# Fitting a nanobody to a charged patch on arsenate reductase

This site on a Flavobacteriales arsenate reductase mixes lysines and acidic residues with a few leucines and isoleucines, spread over helices and a connecting loop. Stripping water from charged groups is costly, so a binder has to cover the nonpolar surface without leaving those groups unpartnered.

Target sequence: MNFFLHLSTCNTCKKIIKELNLSKYNIEIIDVKKTPITLAQIEKIYNKIGSYKSLINKRAQLLKQKKIDSKKITELEAKELLNDHYTFLKRPILFYNGKVFVGNSKKEVEMAKKWINEQ

Starting nanobody: QVQLVESGGGLVQAGDSLRVSCAGSGFTFEFYYLGWFRQAPGKEREFVASISNDGNTNYADSVRGRFTISRDNAESMMYLQMNSLKPEDTAVYYCAAVLIPKGSLSRPSGYSYWGQGTQVTVSS

Modelled complex:
Amino acid sequence: MNFFLHLSTCNTCKKIIKELNLSKYNIEIIDVKKTPITLAQIEKIYNKIGSYKSLINKRAQLLKQKKIDSKKITELEAKELLNDHYTFLKRPILFYNGKVFVGNSKKEVEMAKKWINEQ
Amino acid sequence: QVQLVESGGGLVQAGDSLRVSCAGSGFTFEFYYLGWFRQAPGKEREFVASISNDGNTNYADSVRGRFTISRDNAESMMYLQMNSLKPEDTAVYYCAAVLIPKGSLSRPSGYSYWGQGTQVTVSS
């Protein structure tokens, strides 16, 4: 199962969807505000990158509101946060044919485009 | 491993004071909402007090004005100072913790992690 996790209100995510031409592939495009990430999806991503903490959006307002210092988050706590609220998840995330791409950097997007086109 | 360990229970006389403690390990203590519950034989676990991660407190009516909850995040400790103890306060006292409250912190279901308890006995 291939998926792309994003926010539909995110202009950068919209540009990435068009640049990667994701509508032409068998990929479920999921707005994580409307359809929260599942534990199964979290585990699929974790199995490829090895860290829940690496998926935490350190700029999430809820971290500040809850007075959570992102430098002190353990793997256990990161897993709990990711399962709780969509704002804790870094976006976008592409899971495609067993490879994971996280974030919107030019380098990450180029690596994702190369991977998709060469499959 | 998340671990909560209570201590400081014992036998005291009515009118006495007692302080029970809860030591936390295996988690980032300062992030968590914490609570004290108690259970007398044959009764359901009863809310005593809670303290938020930023220090806001709440108490059951039966202990308000007599008990004080506090926390020391640097030492990963939570405390319950119990003054003017009554025989009705006799119970096993449990500490509890949760990272993300999903419901009422006055109910046991609001917490994810629990200690083993410490016995407090108040004789008349």

All structures and outcomes here are computed, and none has been tested at the bench. Numbering is sequential along each chain rather than by an antibody scheme, and residues belong to the binder unless labelled as the target's. Each trial applies swaps to the incumbent, the best design so far.

## Trial 1: phenylalanine 27 to lysine, phenylalanine 31 to asparagine

In CDR1, the first binding loop, Phe27 grazes target Glu77, while Phe31 lies against target Ile68, Asp69, Lys72, Ile73 and Glu77. If both swaps are applied, predicted binding drops sharply. The variant cannot be placed reliably on the target. Losing aromatic packing is a plausible cause, but either swap could be responsible.

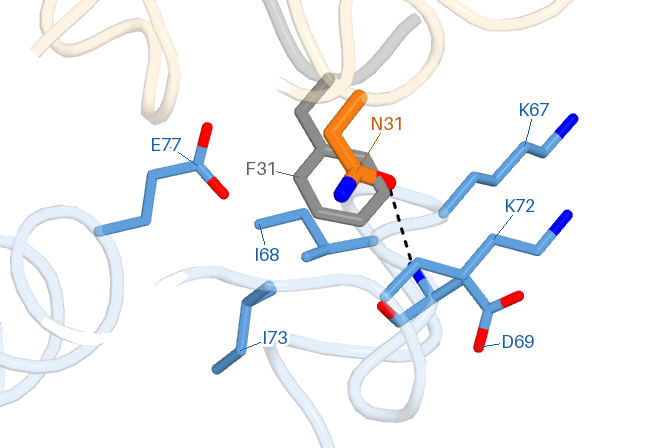
Phenylalanine 31 (gray) to asparagine (orange), with target Lys67, Ile68, Asp69, Lys72, Ile73 and Glu77 in blue. In every panel, a dashed line is a polar contact in that particular model; the text goes by what most predictions agree on, which may be fewer bonds.

## Trial 2: phenylalanine 31 to arginine, isoleucine 100 to threonine

Phe31 covers the target's loop, and Ile100 in CDR3 rests on the target's helical Glu80, Leu81 and Asp84. As modelled, this variant may well bind far less tightly than the incumbent. No dependable complex emerges. Both swaps bring polar groups to packing positions, probably making burial more costly.

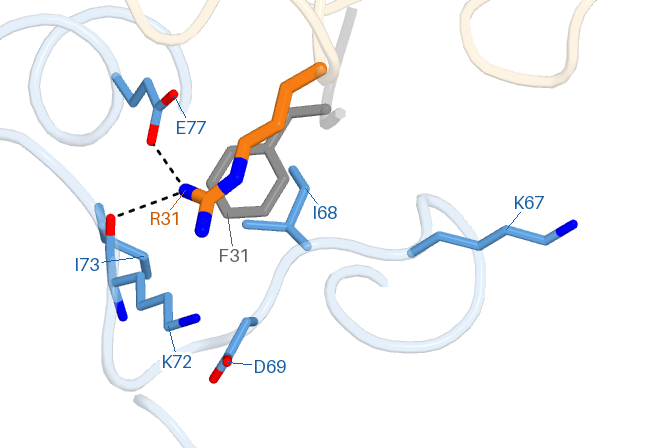
Phenylalanine 31 to arginine, near target Ile68, Asp69, Lys72 and Ile73.

## Trial 3: glutamate 30 to arginine, lysine 102 to glutamate

Glu30 in CDR1 forms a salt bridge with target Lys72, as Lys102 in CDR3 does with target Asp84. Introduced together, the swaps are a large setback for predicted binding. The binder's placement becomes uncertain. Each reversal would put like charges side by side, which suggests repulsion at one or both positions.

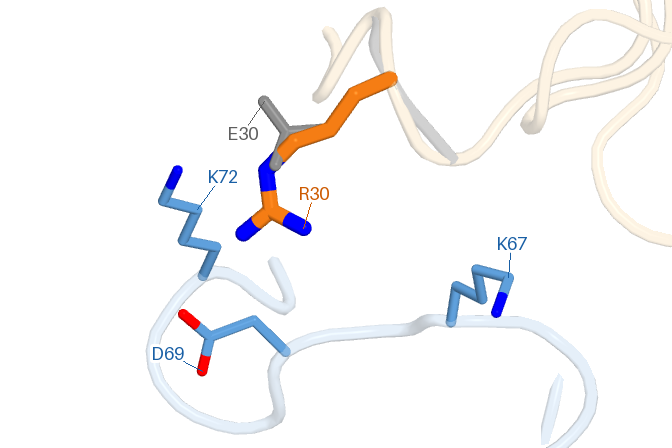
Glutamate 30 to arginine, overlaid on the earlier pose beside target Lys67, Asp69 and Lys72.

## Trial 4: phenylalanine 27 to methionine, leucine 99 to valine

Phe27 sits at the interface's edge, and Leu99 in CDR3 leans on target Glu77 and Glu80. With both swaps, computed binding falls steeply. No convincing bound arrangement appears, although both replacements are nonpolar. Valine may be too short, or methionine may support CDR1 less well than a ring.

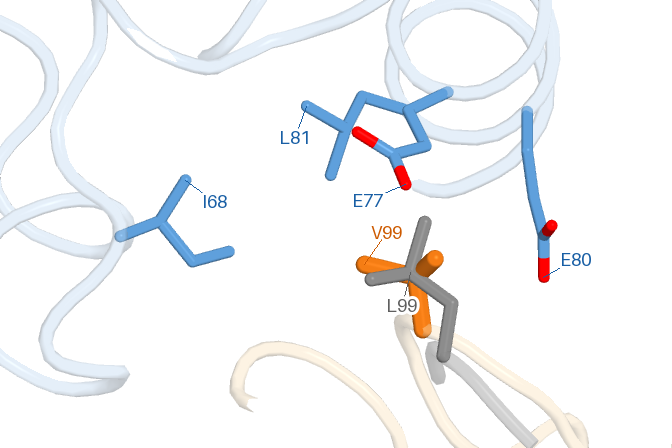
Leucine 99 to valine, with target Ile68, Glu77, Glu80 and Leu81.

## Trial 5: glutamate 30 to tyrosine

Glu30 pairs with target Lys72. Taken alone, the tyrosine variant is expected to bind less tightly than the incumbent. Tyr30 only brushes target Lys67, Asp69 and Lys72, while Ile100 trades contact with target Glu80 for target Lys66. The ring apparently offers too little to replace a salt bridge.

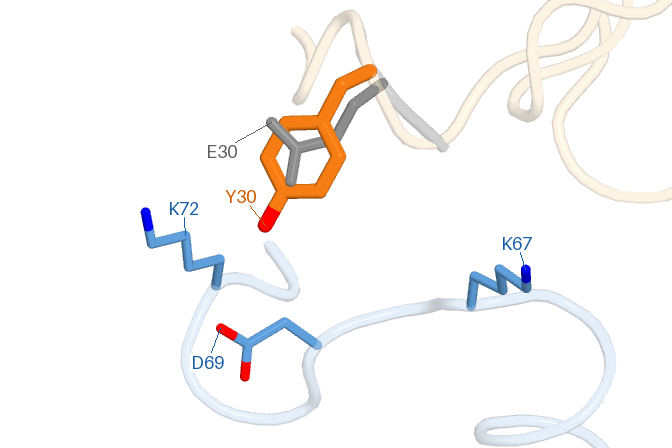
Glutamate 30 to tyrosine, beside target Lys67, Asp69 and Lys72.

## Trial 6: leucine 99 to phenylalanine

Leu99 touches target Glu77 and Glu80. Introduced here, phenylalanine is an improvement for predicted binding, and the variant becomes the incumbent. Phe99 keeps those neighbours and reaches target Ile68 and Leu81, though Phe31 loses touch with target Glu77. The larger side chain probably buries hydrophobic surface between the target's loop and helix that leucine cannot reach.

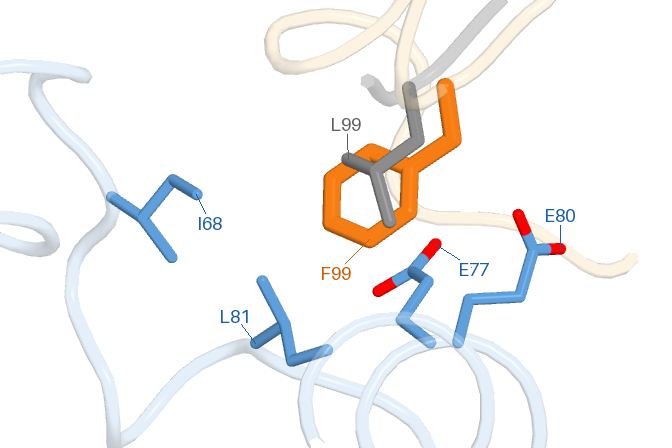
Leucine 99 to phenylalanine, among target Ile68, Glu77, Glu80 and Leu81.

## Trial 7: threonine 28 to tyrosine

Thr28 in CDR1 hydrogen-bonds to the backbone of target Lys72, and to target Glu77 through both its side chain and its backbone. If tyrosine replaces it, modelled binding goes down sharply. No trustworthy pose results. In this incumbent, the bulky ring may disrupt the close approach those bonds require.

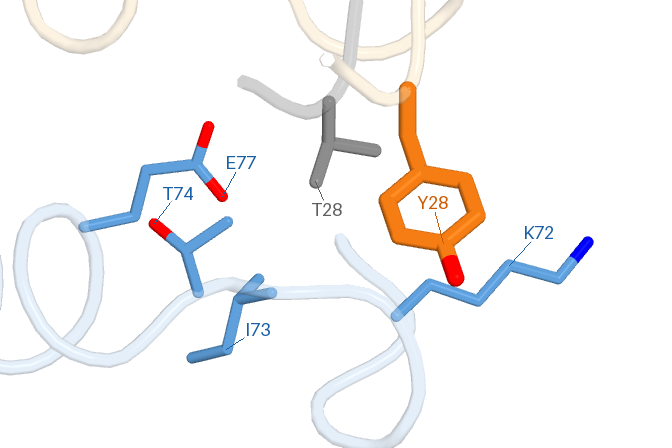
Threonine 28 to tyrosine, with target Lys72, Ile73, Thr74 and Glu77.

## Trial 8: threonine 28 to serine, phenylalanine 99 to lysine

Thr28 bonds to target Lys72 and Glu77, while Phe99 spans target Ile68, Glu77, Glu80 and Leu81. By prediction, this variant may well bind much less tightly than the incumbent. Its contacts are unresolved. Serine retains a hydroxyl, so charge in place of the ring is the likelier cause, though neither swap is tested separately.

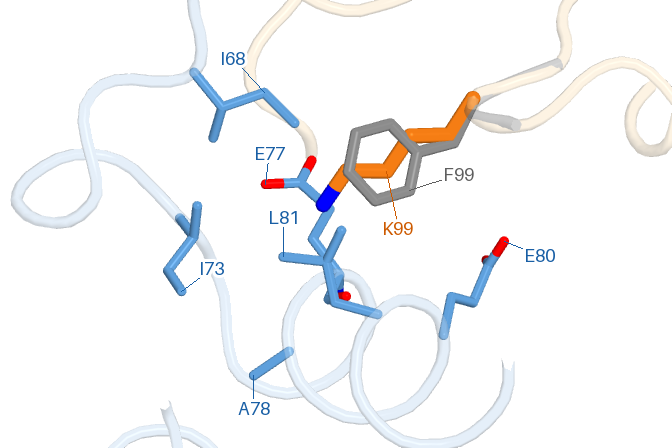
Phenylalanine 99 to lysine, overlaid on the earlier pose near target Ile68, Glu77, Glu80 and Leu81.

## Trial 9: lysine 102 to arginine

Lys102 pairs with target Asp84. In this binder, arginine is a roughly neutral change for predicted binding, and the incumbent keeps lysine. Arg102 makes the same salt bridge, suggesting that positive charge matters more than the group carrying it.

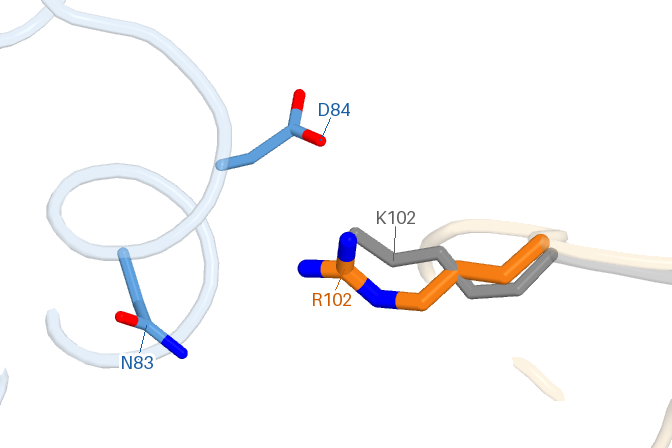
Lysine 102 to arginine, beside target Asn83 and Asp84.

## Trial 10: phenylalanine 99 to histidine, isoleucine 100 to threonine

Phe99 and Ile100 both press against target Glu80 and Leu81. If both are swapped, expected binding falls a long way. The complex is poorly defined. Smaller, more polar side chains probably cover this stretch of helix less effectively.

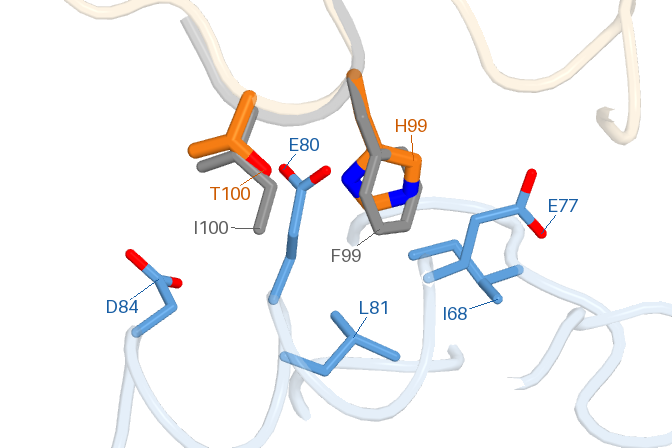
Phenylalanine 99 to histidine and isoleucine 100 to threonine, overlaid on the earlier pose with target Ile68, Glu80, Leu81 and Asp84.

## Trial 11: threonine 28 to valine, isoleucine 100 to leucine

Thr28 hydrogen-bonds to target Lys72 and Glu77, and Ile100 meets target Glu80, Leu81 and Asp84. As modelled, this variant may well bind more tightly than the incumbent, and both swaps carry forward.

Val28 gives up the hydroxyl's bonds but nestles against the same residues, keeping its backbone bond to target Glu77. Leu100 adds target Lys66 to isoleucine's contacts, and Phe31 regains target Glu77. Better packing, perhaps along the lysines' hydrocarbon stems, could explain the gain, but neither swap can be credited alone.

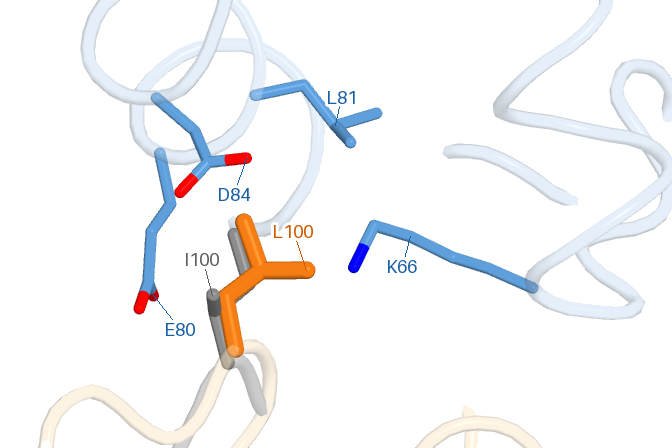
Isoleucine 100 to leucine, with target Lys66, Glu80, Leu81 and Asp84.

## Trial 12: glycine 26 to lysine, phenylalanine 99 to histidine

Gly26 in CDR1 skims target Leu76, and Phe99 reaches target Ile68 and Leu81. Together, these swaps are a major setback for computed binding. The binder finds no reliable position. Histidine again accompanies a loss and may be too polar, although removing glycine could also strain the loop.

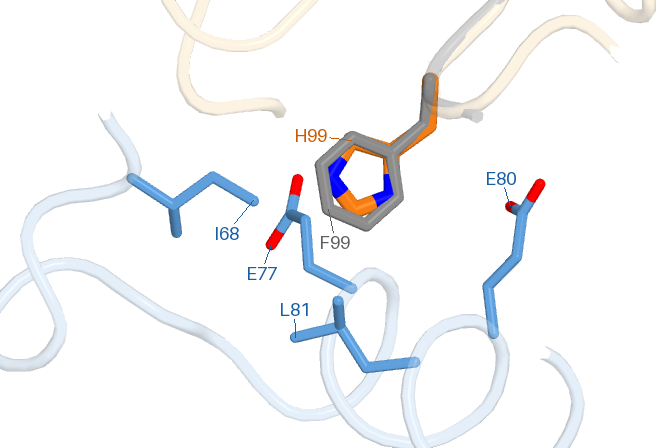
Phenylalanine 99 to histidine, overlaid on the earlier pose among target Ile68, Glu77, Glu80 and Leu81.

## Trial 13: valine 28 to tyrosine

Val28 contacts target Lys72 and Glu77, with a backbone hydrogen bond to the latter. If tyrosine takes its place, predicted binding drops steeply. Tyr28 lies against target Lys72 and Ile73, but both it and Phe31 lose target Glu77. The ring seems to displace CDR1 from that anchor.

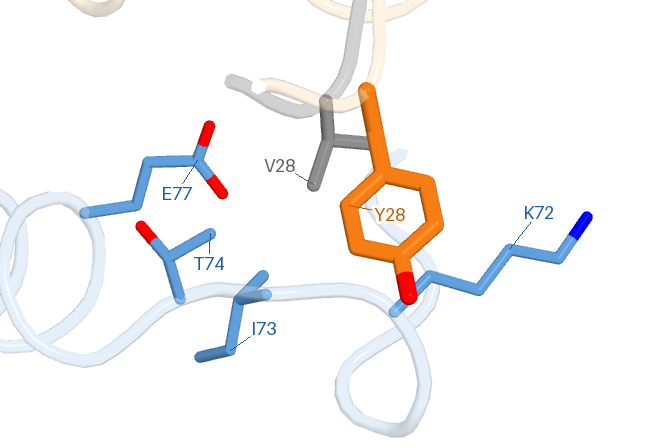
Valine 28 to tyrosine, near target Lys72, Ile73, Thr74 and Glu77.

## Trial 14: phenylalanine 27 to arginine

Phe27 makes only glancing contact with target Leu76 and Glu77. Taken alone, the arginine variant is expected to bind far less tightly than the incumbent. Arg27 settles against target Lys72, while Val28 loses its packing and its backbone bond to target Glu77. Phe27 may therefore shape the loop so that its neighbour can engage.

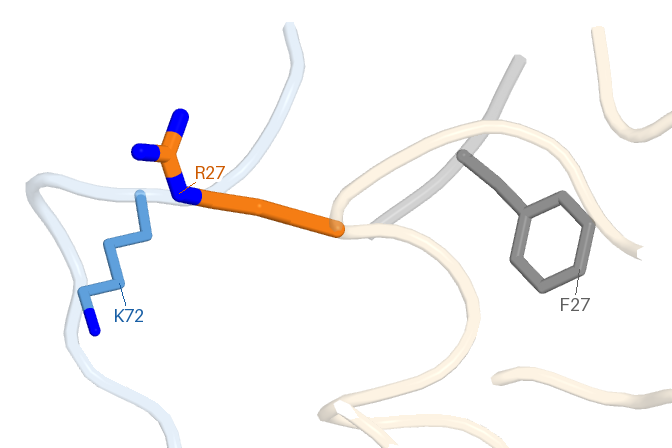
Phenylalanine 27 to arginine beside target Lys72, with the earlier binder overlaid on the new pose.

## Trial 15: valine 28 to tyrosine, phenylalanine 31 to tyrosine

Val28 sits against target Lys72 and Glu77, and Phe31 covers target Ile68, Asp69, Lys72, Ile73 and Glu77. Introduced together, the tyrosines are an improvement for predicted binding, and both enter the incumbent.

Tyr31 rests on target Ile68 and hydrogen-bonds to the backbone of target Asp69 and Lys72. Tyr28 lies along target Lys72, Ile73 and Thr74, this time keeping the backbone bond to target Glu77. Tyr113 in CDR3 recovers its starting hydrogen bond to target Glu80, while Asn53 in CDR2 loses its bond to the backbone of target Lys66.

Only the hydroxyl at position 31 separates this variant from that of trial 13. Its bonds plausibly seat the loop in a way that accommodates Tyr28. Whether Tyr31 helps without Tyr28 is untested.

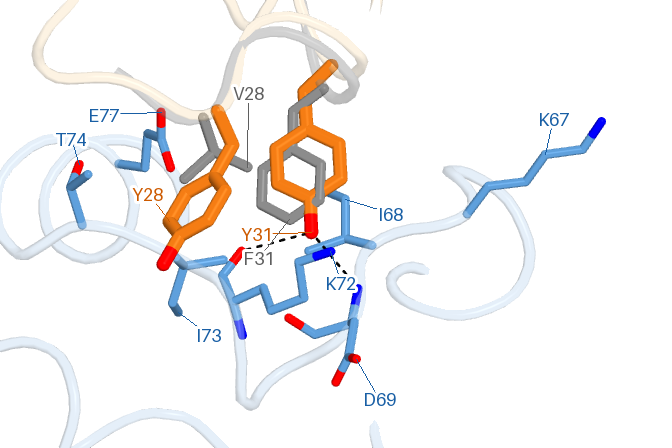
Valine 28 to tyrosine and phenylalanine 31 to tyrosine, with target Ile68, Asp69, Lys72, Ile73, Thr74 and Glu77.

## Trial 16: tyrosine 32 to asparagine

Tyr32 in CDR1 both leans on target Glu77 and hydrogen-bonds to it. If asparagine is substituted, modelled binding goes down, so the incumbent stays. Asn32 scarcely reaches that glutamate, although Tyr28 now rests against it. Asparagine can donate a hydrogen bond but is probably too short here.

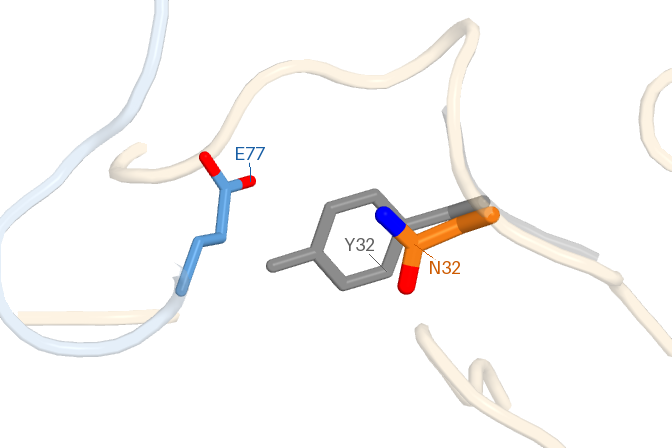
Tyrosine 32 to asparagine, beside target Glu77.

## The resulting design

The best design comes from trial 15 and is predicted to bind far better than the start. Its net swaps are threonine 28 to tyrosine, phenylalanine 31 to tyrosine, leucine 99 to phenylalanine and isoleucine 100 to leucine.

Final sequence: QVQLVESGGGLVQAGDSLRVSCAGSGFYFEYYYLGWFRQAPGKEREFVASISNDGNTNYADSVRGRFTISRDNAESMMYLQMNSLKPEDTAVYYCAAVFLPKGSLSRPSGYSYWGQGTQVTVSS

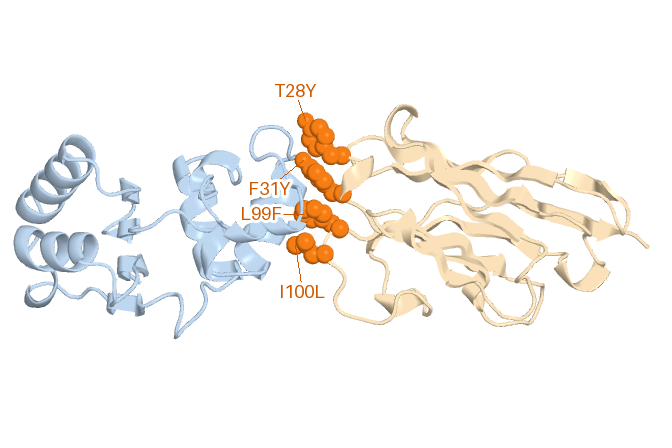
The final complex, with the target pale blue, the binder pale orange and side chains that differ from the start as orange spheres.

## What this target wants

Along the target's helix, the predictions favor nonpolar bulk from CDR3: Phe99 reaching target Ile68 and Leu81, with Leu100 beside it. Around these they favor complementary partners, with a positive residue at 102 for target Asp84 and Tyr113 for target Glu80.

In CDR1, they favor Glu30 opposite target Lys72, and hydrogen bonds to target Glu77 from Tyr32 and the backbone of position 28. Tyrosine at 28 is favored only alongside Tyr31, which bonds to the backbone of the target's loop.

The predictions argue against reversing the salt-bridge charges, replacing the ring at 31, or putting small or polar residues at 99 and 100, though that evidence comes from paired swaps. They also favor keeping Phe27, which hardly meets the target yet may hold CDR1 in shape.